# Nanobody design against a translation elongation factor-like protein

The target is a translation elongation factor-like protein from Chloroflexota.

Target sequence: MSEVEIGKVTDFFAKPVVAGIQLSSALRIGDKIHVKGNSTDMELTVKSMQIERVSVTEGKPGDIVGVEVPDRVRRGDKVYRITEGP

Starting nanobody (both chains are numbered sequentially): QVQLVESGGGLVQAGGSLRLSCAASGSVYNIVLMGWYRQAPGKQREVVATSLESGTTYYADSVKGRFTISRDNDKNTVDLQMNNLKPEDTADYYCRALLAVSEYDADGYWGQGTQVTVSS

Predicted starting complex, target first:
């Protein structure tokens, strides 16, 4: 497994449990990500993604995307894509 | 303001099943997720499964296909059906609830924990 940093959490919305993530690399529905910070250590497969409340299947570098997450995350948490590496 | 009461832990042989239950009481009208975490000796607490108000469920990869989370929003309960248990599932299991509050609120609420021991 390898992890590549692809963004950071800029916001959290408790209803409907969504992280705002500023992307530095592309992110797609189905990608596995790892969110890590001082109080956060969780993995998830991206099931939904929104830009400006519109559902999308891909976010690009520079986008701020909304991603439903398993639990609270905090601003500044780093977001990594997990890949089954060579 | 919210109290979480867990039940259902215990000792079970590998391959067996247990069902954990958790009921929330108190100021429960703003609960936006309920779920289960676990902590094995010498390890960090990790998410096992969560059930969001939206209906979405999340599972740790290590429990997918074996554990099923179910939530009753009317009763503010969350259950975890654990099947095909393995020794590595041995841990203290904690009920978790998060409320719809500002970003400066505490991490939400935790139960006192219930021990699950899976013997080989």
């Amino acid at each position: 497994m390898s992890e590549v940093e692809i963004g950071k959490v800029t916001d959290f919305f408790a209803k409907p449990v969504v992280a705002g993530i500023q992307l530095s690399s592309a992110l797609r529905i189905g990608d596995k990500i790892h969110v890590k910070g001082n109080s956060t250590d969780m993995e998830l497969t991206v099931k939904s993604m929104q830009i400006e409340r519109v559902s999308v299947t891909e976010g690009k570098p520079g986008d701020i995307v909304g991603v439903e997450v398993p639990d609270r995350v905090r601003r500044g948490d780093k977001v990594y894509r997990i890949t089954e590496g060579p | 303001q919210v109290q979480l009461v867990e039940s259902g832990g215990g000792l079970v042989q590998a391959g067996g099943s247990l069902r954990l239950s958790c009921a929330a009481s108190g100021s429960v009208y703003n609960i936006v997720l309920m779920g289960w975490y676990r902590q094995a000796p010498g390890k960090q607490r990790e998410v096992v499964a969560t059930s969001l108000e939206s209906g979405t469920t999340y599972y740790a990869d290590s429990v997918k296909g074996r554990f099923t989370i179910s939530r009753d929003n009317d009763k503010n309960t969350v259950d975890l059906q654990m099947n095909n248990l393995k020794p590595e599932d041995t841990a203290d299991y904690y009920c978790r609830a998060l409320l719809a509050v500002s970003e400066y609120d505490a991490d939400g609420y935790w139960g006192q924990g219930t021990q699950v021991t899976v013997s080989s």

All structures and binding outcomes described here are computational predictions, not measurements.

## CDR3 and the CDR2 contact surface

Step 1, Ala106→Gly in the nanobody's CDR3, is predicted to be tolerated. Alanine has no consistent contact, and glycine only grazes target Arg72 and Arg74. The starting design remains the current lead.

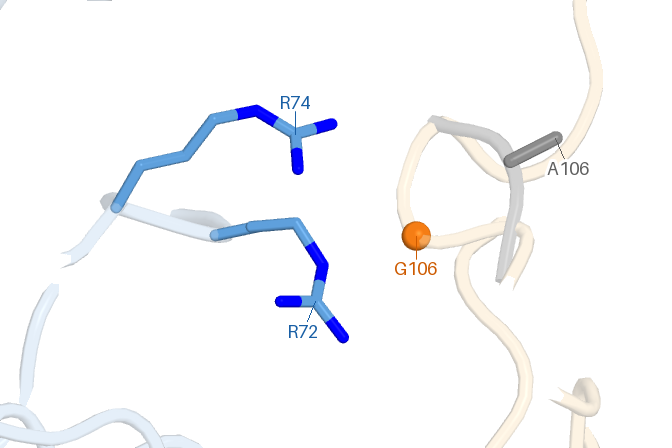
Ala106→Gly near target Arg72 and Arg74, with the old side chain gray, the new one orange and target residues blue. Here and below, any dashes link polar atoms that lie close in one sampled model; only those that persist from model to model count as bonds in the text.

Step 2, Thr57→Ile + Tyr58→Phe in CDR2, is predicted to be advantageous. Residue 57 keeps its backbone hydrogen bond to target Lys47. Phe58 loses tyrosine's hydrogen bond to the target Glu68 backbone but still lies against target Leu44, Lys47, Glu68, Val69 and Pro70. This largely nonpolar patch may need the ring more than the hydroxyl, though neither substitution is tested alone. Both enter the current lead.

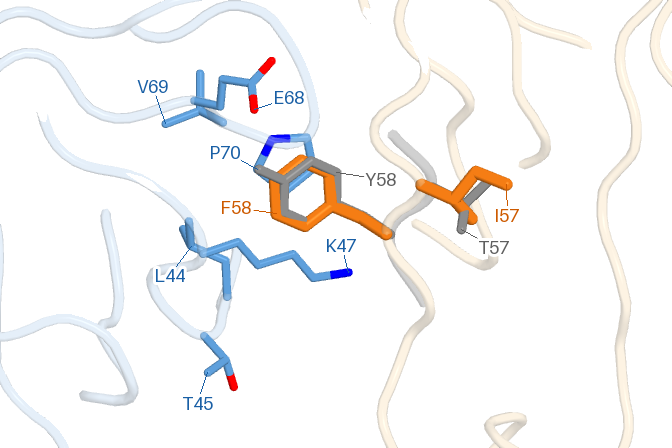
Thr57→Ile + Tyr58→Phe with target Leu44, Lys47, Glu68, Val69 and Pro70.

In step 3, Leu52→Gln + Leu99→Asp is predicted to be severely damaging, leaving no reliable binding pose. Leu52 in CDR2 rests on target Val17 and Glu68, whereas Leu99 in CDR3 only brushes target Ala14. A polar amide replacing the better-packed leucine is a plausible cause, but the new aspartate may contribute.

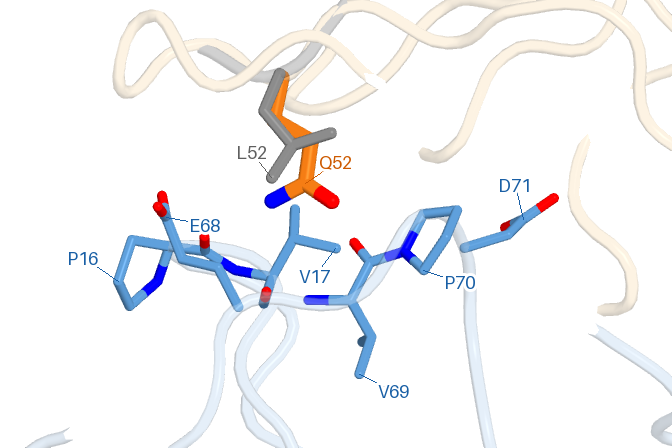
Leu52→Gln, overlaid on the earlier pose, near target Val17 and Glu68.

For step 4, Phe58→Tyr + Ala106→Arg, the prediction is a tolerated change, and the current lead stays. Tyr58 regains its hydrogen bond to the target Glu68 backbone but packs against less of the patch. Arg106 keeps a backbone hydrogen bond to target Arg72, which Ala106 makes in the current lead, while bringing positive charge near target Arg74. Gains and losses may cancel.

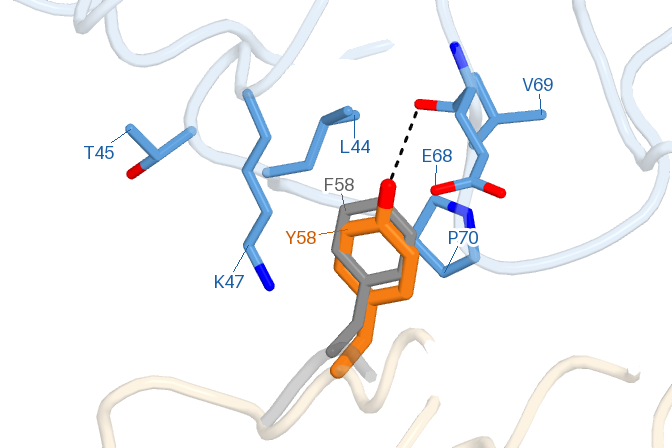
Phe58→Tyr with target Leu44, Lys47, Glu68, Val69 and Pro70.

## Around the target's Pro70–Arg72 loop

Step 5 combines Leu33→Glu + Leu98→Arg and is predicted to be severely damaging. Leu33 in CDR1 sits against target Asp71, and Leu98 in CDR3 against target Phe12 and Arg72. The variant has no dependable pose, possibly because each substitution puts a charge beside a like charge.

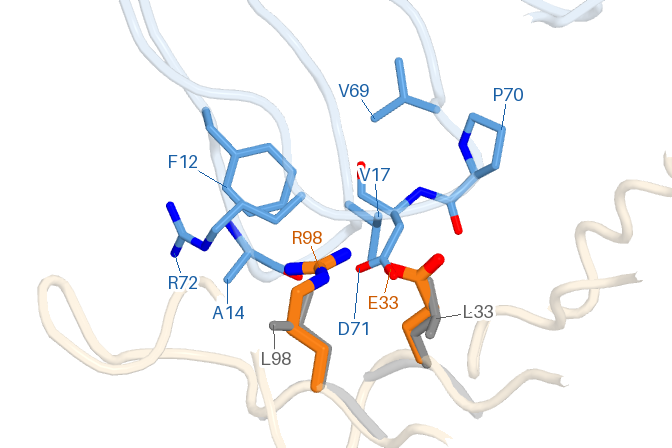
Leu33→Glu + Leu98→Arg, overlaid on the earlier pose, near target Phe12, Asp71 and Arg72.

Leu98→Lys alone, in step 6, is likewise predicted to be severely damaging, with no credible pose. One substitution at this position is therefore enough to disrupt the modelled complex. Lysine probably offers a poorer surface to target Phe12 and is repelled by target Arg72.

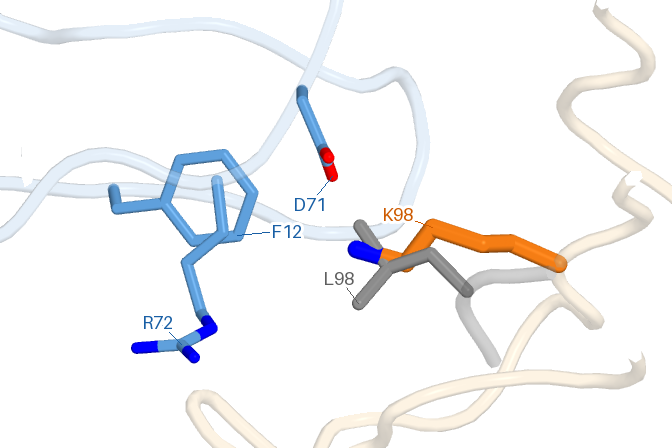
Leu98→Lys near target Phe12, Asp71 and Arg72.

Step 7, Thr50→Tyr + Phe58→Tyr, is predicted to be highly damaging and yields no reliable pose. Thr50 in CDR2 both touches target Pro70 and hydrogen-bonds to its backbone. Because earlier designs accommodate Tyr58, suspicion falls on Tyr50, whose ring may be too large for the space threonine fills.

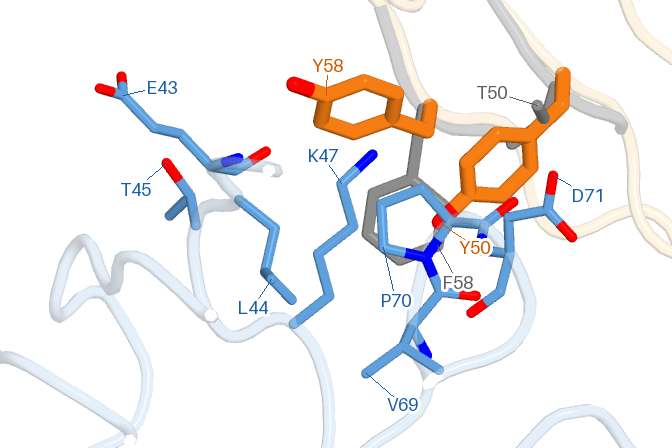
Thr50→Tyr + Phe58→Tyr, overlaid on the earlier pose, near target Leu44, Val69, Pro70 and Asp71.

## CDR3 and the Val17 and Leu44 patches

Step 8 applies Ala106→Gly to the design carrying Ile57 and Phe58, where it is predicted to be advantageous. The backbone hydrogen bond to target Arg72 disappears, leaving a glancing contact with target Arg74, and nanobody Asp107 loses its salt bridge to that arginine. These losses do not explain the gain, although glycine may let the loop relax. Gly106 joins the current lead, and the contrast with step 1 suggests that its effect depends on the rest of the sequence.

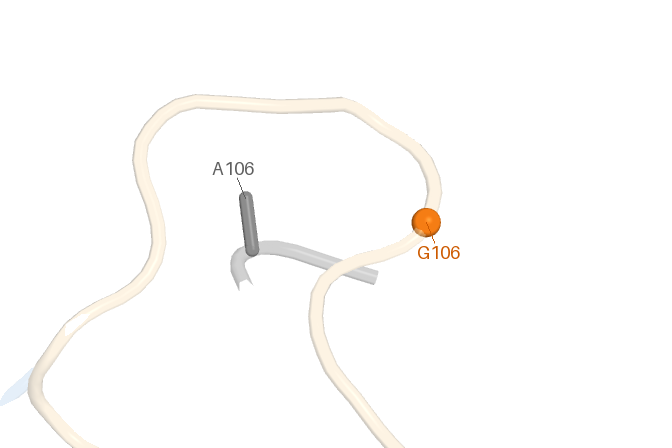
Ala106→Gly, with the old binder overlaid on the new pose and no target residue close enough to draw.

In step 9, Leu52→Phe + Asp107→Tyr is predicted to be severely damaging, and no convincing pose emerges. Phenylalanine may crowd the site that Leu52 occupies against target Val17 and Glu68. Tyrosine, meanwhile, cannot form the salt bridge that Asp107 in CDR3 now makes with target Arg72. Either could be responsible.

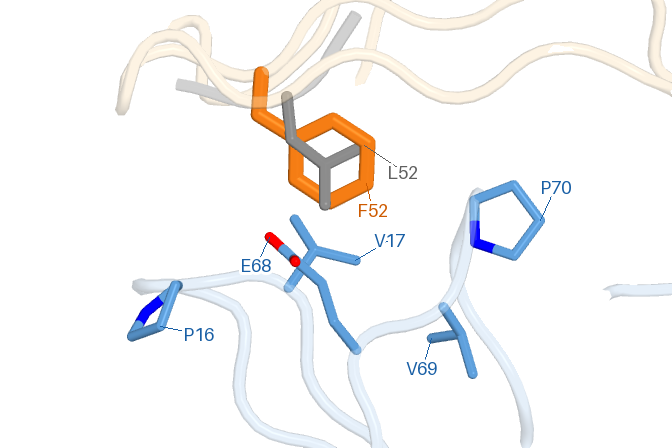
Leu52→Phe near target Val17, Glu68 and Pro70.

A damaging effect is predicted for step 10, Phe58→Met + Leu99→Gln. Met58 reaches target Glu68, Val69 and Pro70 but no longer Leu44 or Lys47, and Gln99 loses leucine's faint contact with target Ala14. New contacts from nanobody Asn30 and Ala100 to target Lys15 do not compensate. A flexible chain probably covers the patch less well than a flat ring, though Gln99 may share the blame.

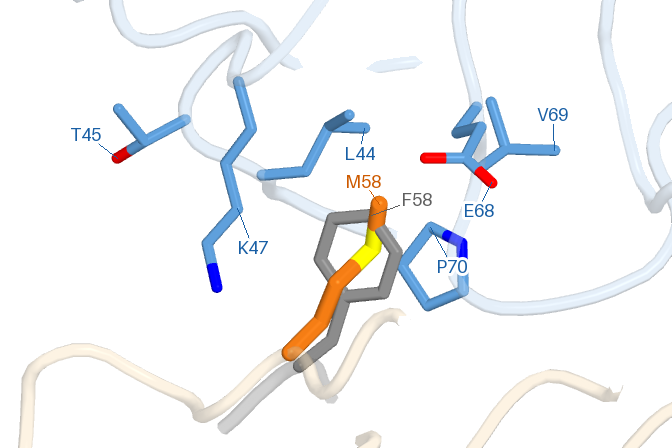
Phe58→Met with target Leu44, Lys47, Glu68, Val69 and Pro70.

Step 11, Leu99→Val + Tyr104→Lys in CDR3, is predicted to be advantageous. Val99 gives up the marginal contact with target Ala14. Where Tyr104 only skims target Arg74, Lys104 forms a salt bridge with target Asp11 and lies against target Phe13. Lysine's charged tip and hydrocarbon stem suit this pair, making it the likelier contributor, although it is not tested separately. The current lead takes both substitutions.

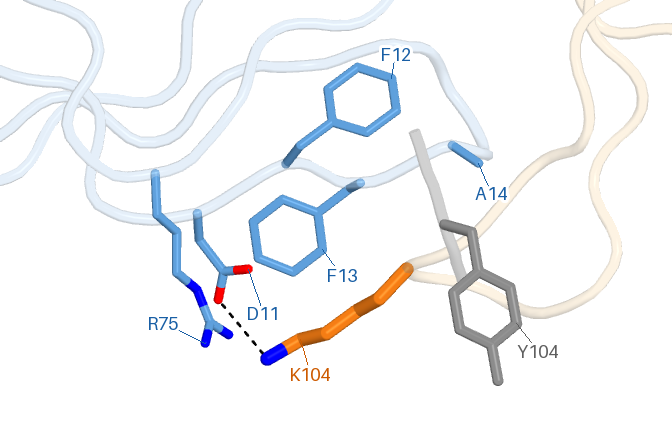
Tyr104→Lys, with the old binder overlaid on the new pose, near target Asp11 and Phe13.

Phe58→His, in step 12, is predicted to be damaging. Histidine keeps contact with target Val69 and Pro70 but loses Leu44, Lys47 and Glu68, even as nanobody Leu52 gains contact with target Pro70. The smaller, more polar ring appears to cover this patch less well than phenylalanine or tyrosine.

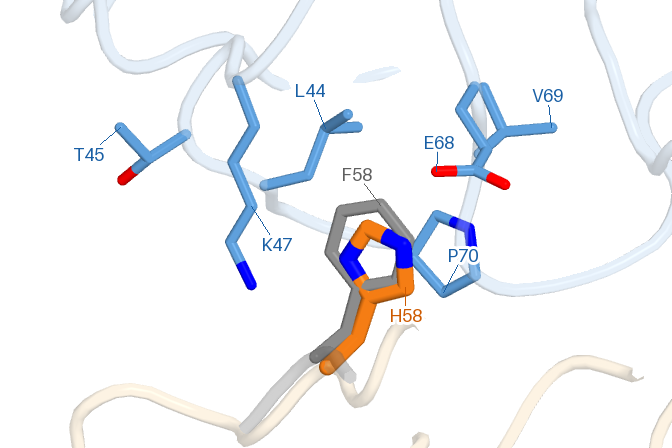
Phe58→His with target Leu44, Lys47, Glu68, Val69 and Pro70.

## Along the target's Phe12–Val17 segment and Asp71

Step 13, Leu98→Tyr, is predicted to be tolerated and leaves the current lead unchanged. Tyrosine preserves the contact with target Phe12 and adds packing and a hydrogen bond to target Arg72, while nanobody Glu103 loses a backbone hydrogen bond to target Lys15. Together with steps 5 and 6, this suggests that position 98 accepts extra bulk more readily than positive charge.

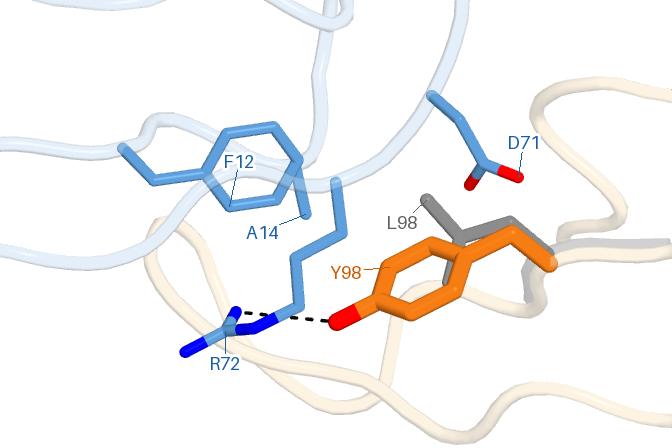
Leu98→Tyr with target Phe12 and Arg72.

The CDR3 pair in step 14, Arg96→Lys + Asp105→Ser, is predicted to be damaging. Lys96 maintains the salt bridge to target Asp71, but Ser105 trades a salt bridge with target Arg72 for slight contacts with that residue and target Ala14. The backbone bond from nanobody Glu103 to target Lys15 also goes. The lost charge pair is a likely cause, though lysine may also be an imperfect substitute for arginine.

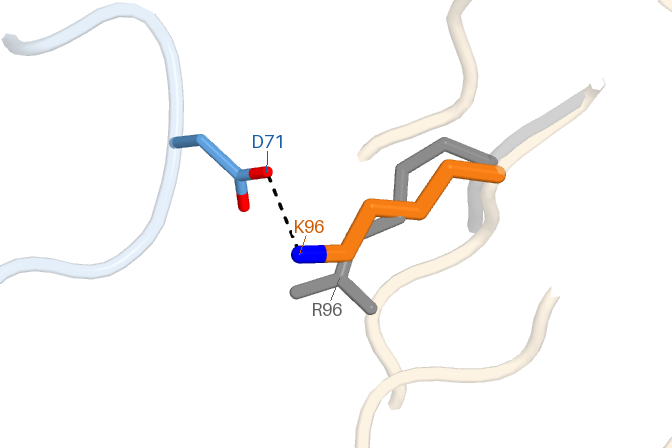
Arg96→Lys beside target Asp71.

Step 15, Val32→Leu + Leu33→Phe in CDR1, is predicted to be severely damaging. Residue 32 shifts from target Lys15 and Val17 to Ala14 and Lys15, while Phe33 still meets target Asp71. Nanobody Glu53 gains a salt bridge to target Lys15, but Glu103 loses its backbone bond there. The two larger side chains may disturb the fit, although the contacts only partly explain so large an effect.

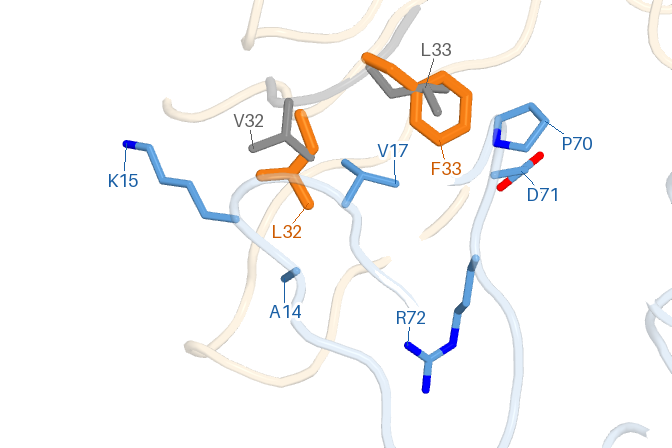
Val32→Leu + Leu33→Phe with target Ala14, Lys15, Val17 and Asp71.

In step 16, Ser102→Asn in CDR3 is predicted to be tolerated and is not carried forward. Both residues graze target Ala14, asparagine also brushes target Lys15, and nanobody Ala100 gains contact with that lysine. Such a peripheral position probably contributes little.

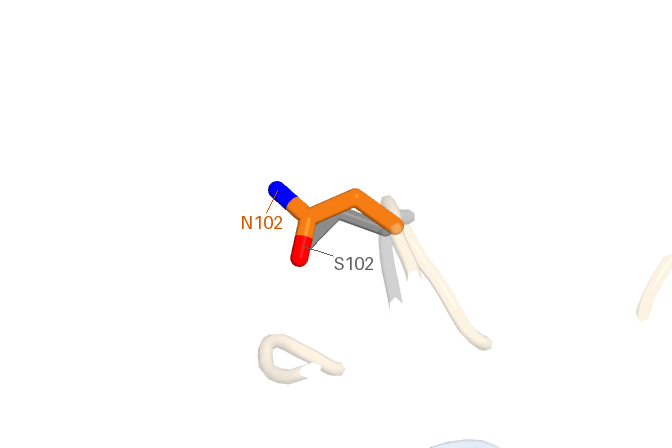
Ser102→Asn, with no target residue close enough to draw.

## The complete interface

The best design is the lead from step 11, carrying Thr57→Ile + Tyr58→Phe + Leu99→Val + Tyr104→Lys + Ala106→Gly. Its interface is modelled with confidence, and it is predicted to be far better than the starting nanobody.

Final sequence: QVQLVESGGGLVQAGGSLRLSCAASGSVYNIVLMGWYRQAPGKQREVVATSLESGTIFYADSVKGRFTISRDNDKNTVDLQMNNLKPEDTADYYCRALVAVSEKDGDGYWGQGTQVTVSS

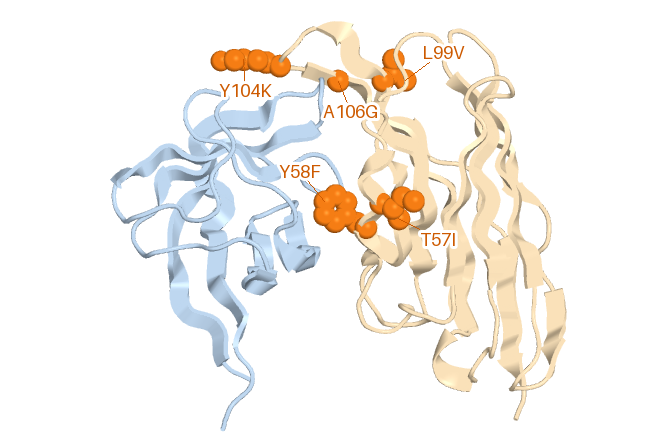
The whole final complex, with the target pale blue, the nanobody pale orange and side chains that differ from the start as orange spheres.

The predictions favor a large aromatic ring at nanobody position 58, covering the target patch from Leu44 to Pro70, and an uncharged leucine or tyrosine at 98 against target Phe12. They also favor retaining aliphatic Val32 and Leu52 against target Val17, Leu33 against target Asp71, and compact Thr50 at target Pro70. Hydroxyl groups persist on nanobody Ser54 and Thr56, bonded to target Glu68, and on Tyr37, bonded to target Asp71.

Complementary charges surround these contacts: nanobody Arg96 pairs with target Asp71, Lys104 with target Asp11, Asp105 with target Arg72, and Asp61 with target Lys32. Glycine is favored at 106 once Ile57 and Phe58 are present.

The clearest changes to avoid, on these predictions, are lysine at 98 and histidine at 58. Evidence from paired substitutions also argues against extra bulk at 32, 33, 50 or 52, polar replacements for Leu33 or Leu52, methionine at 58, and removing the acidic side chains at 105 or 107.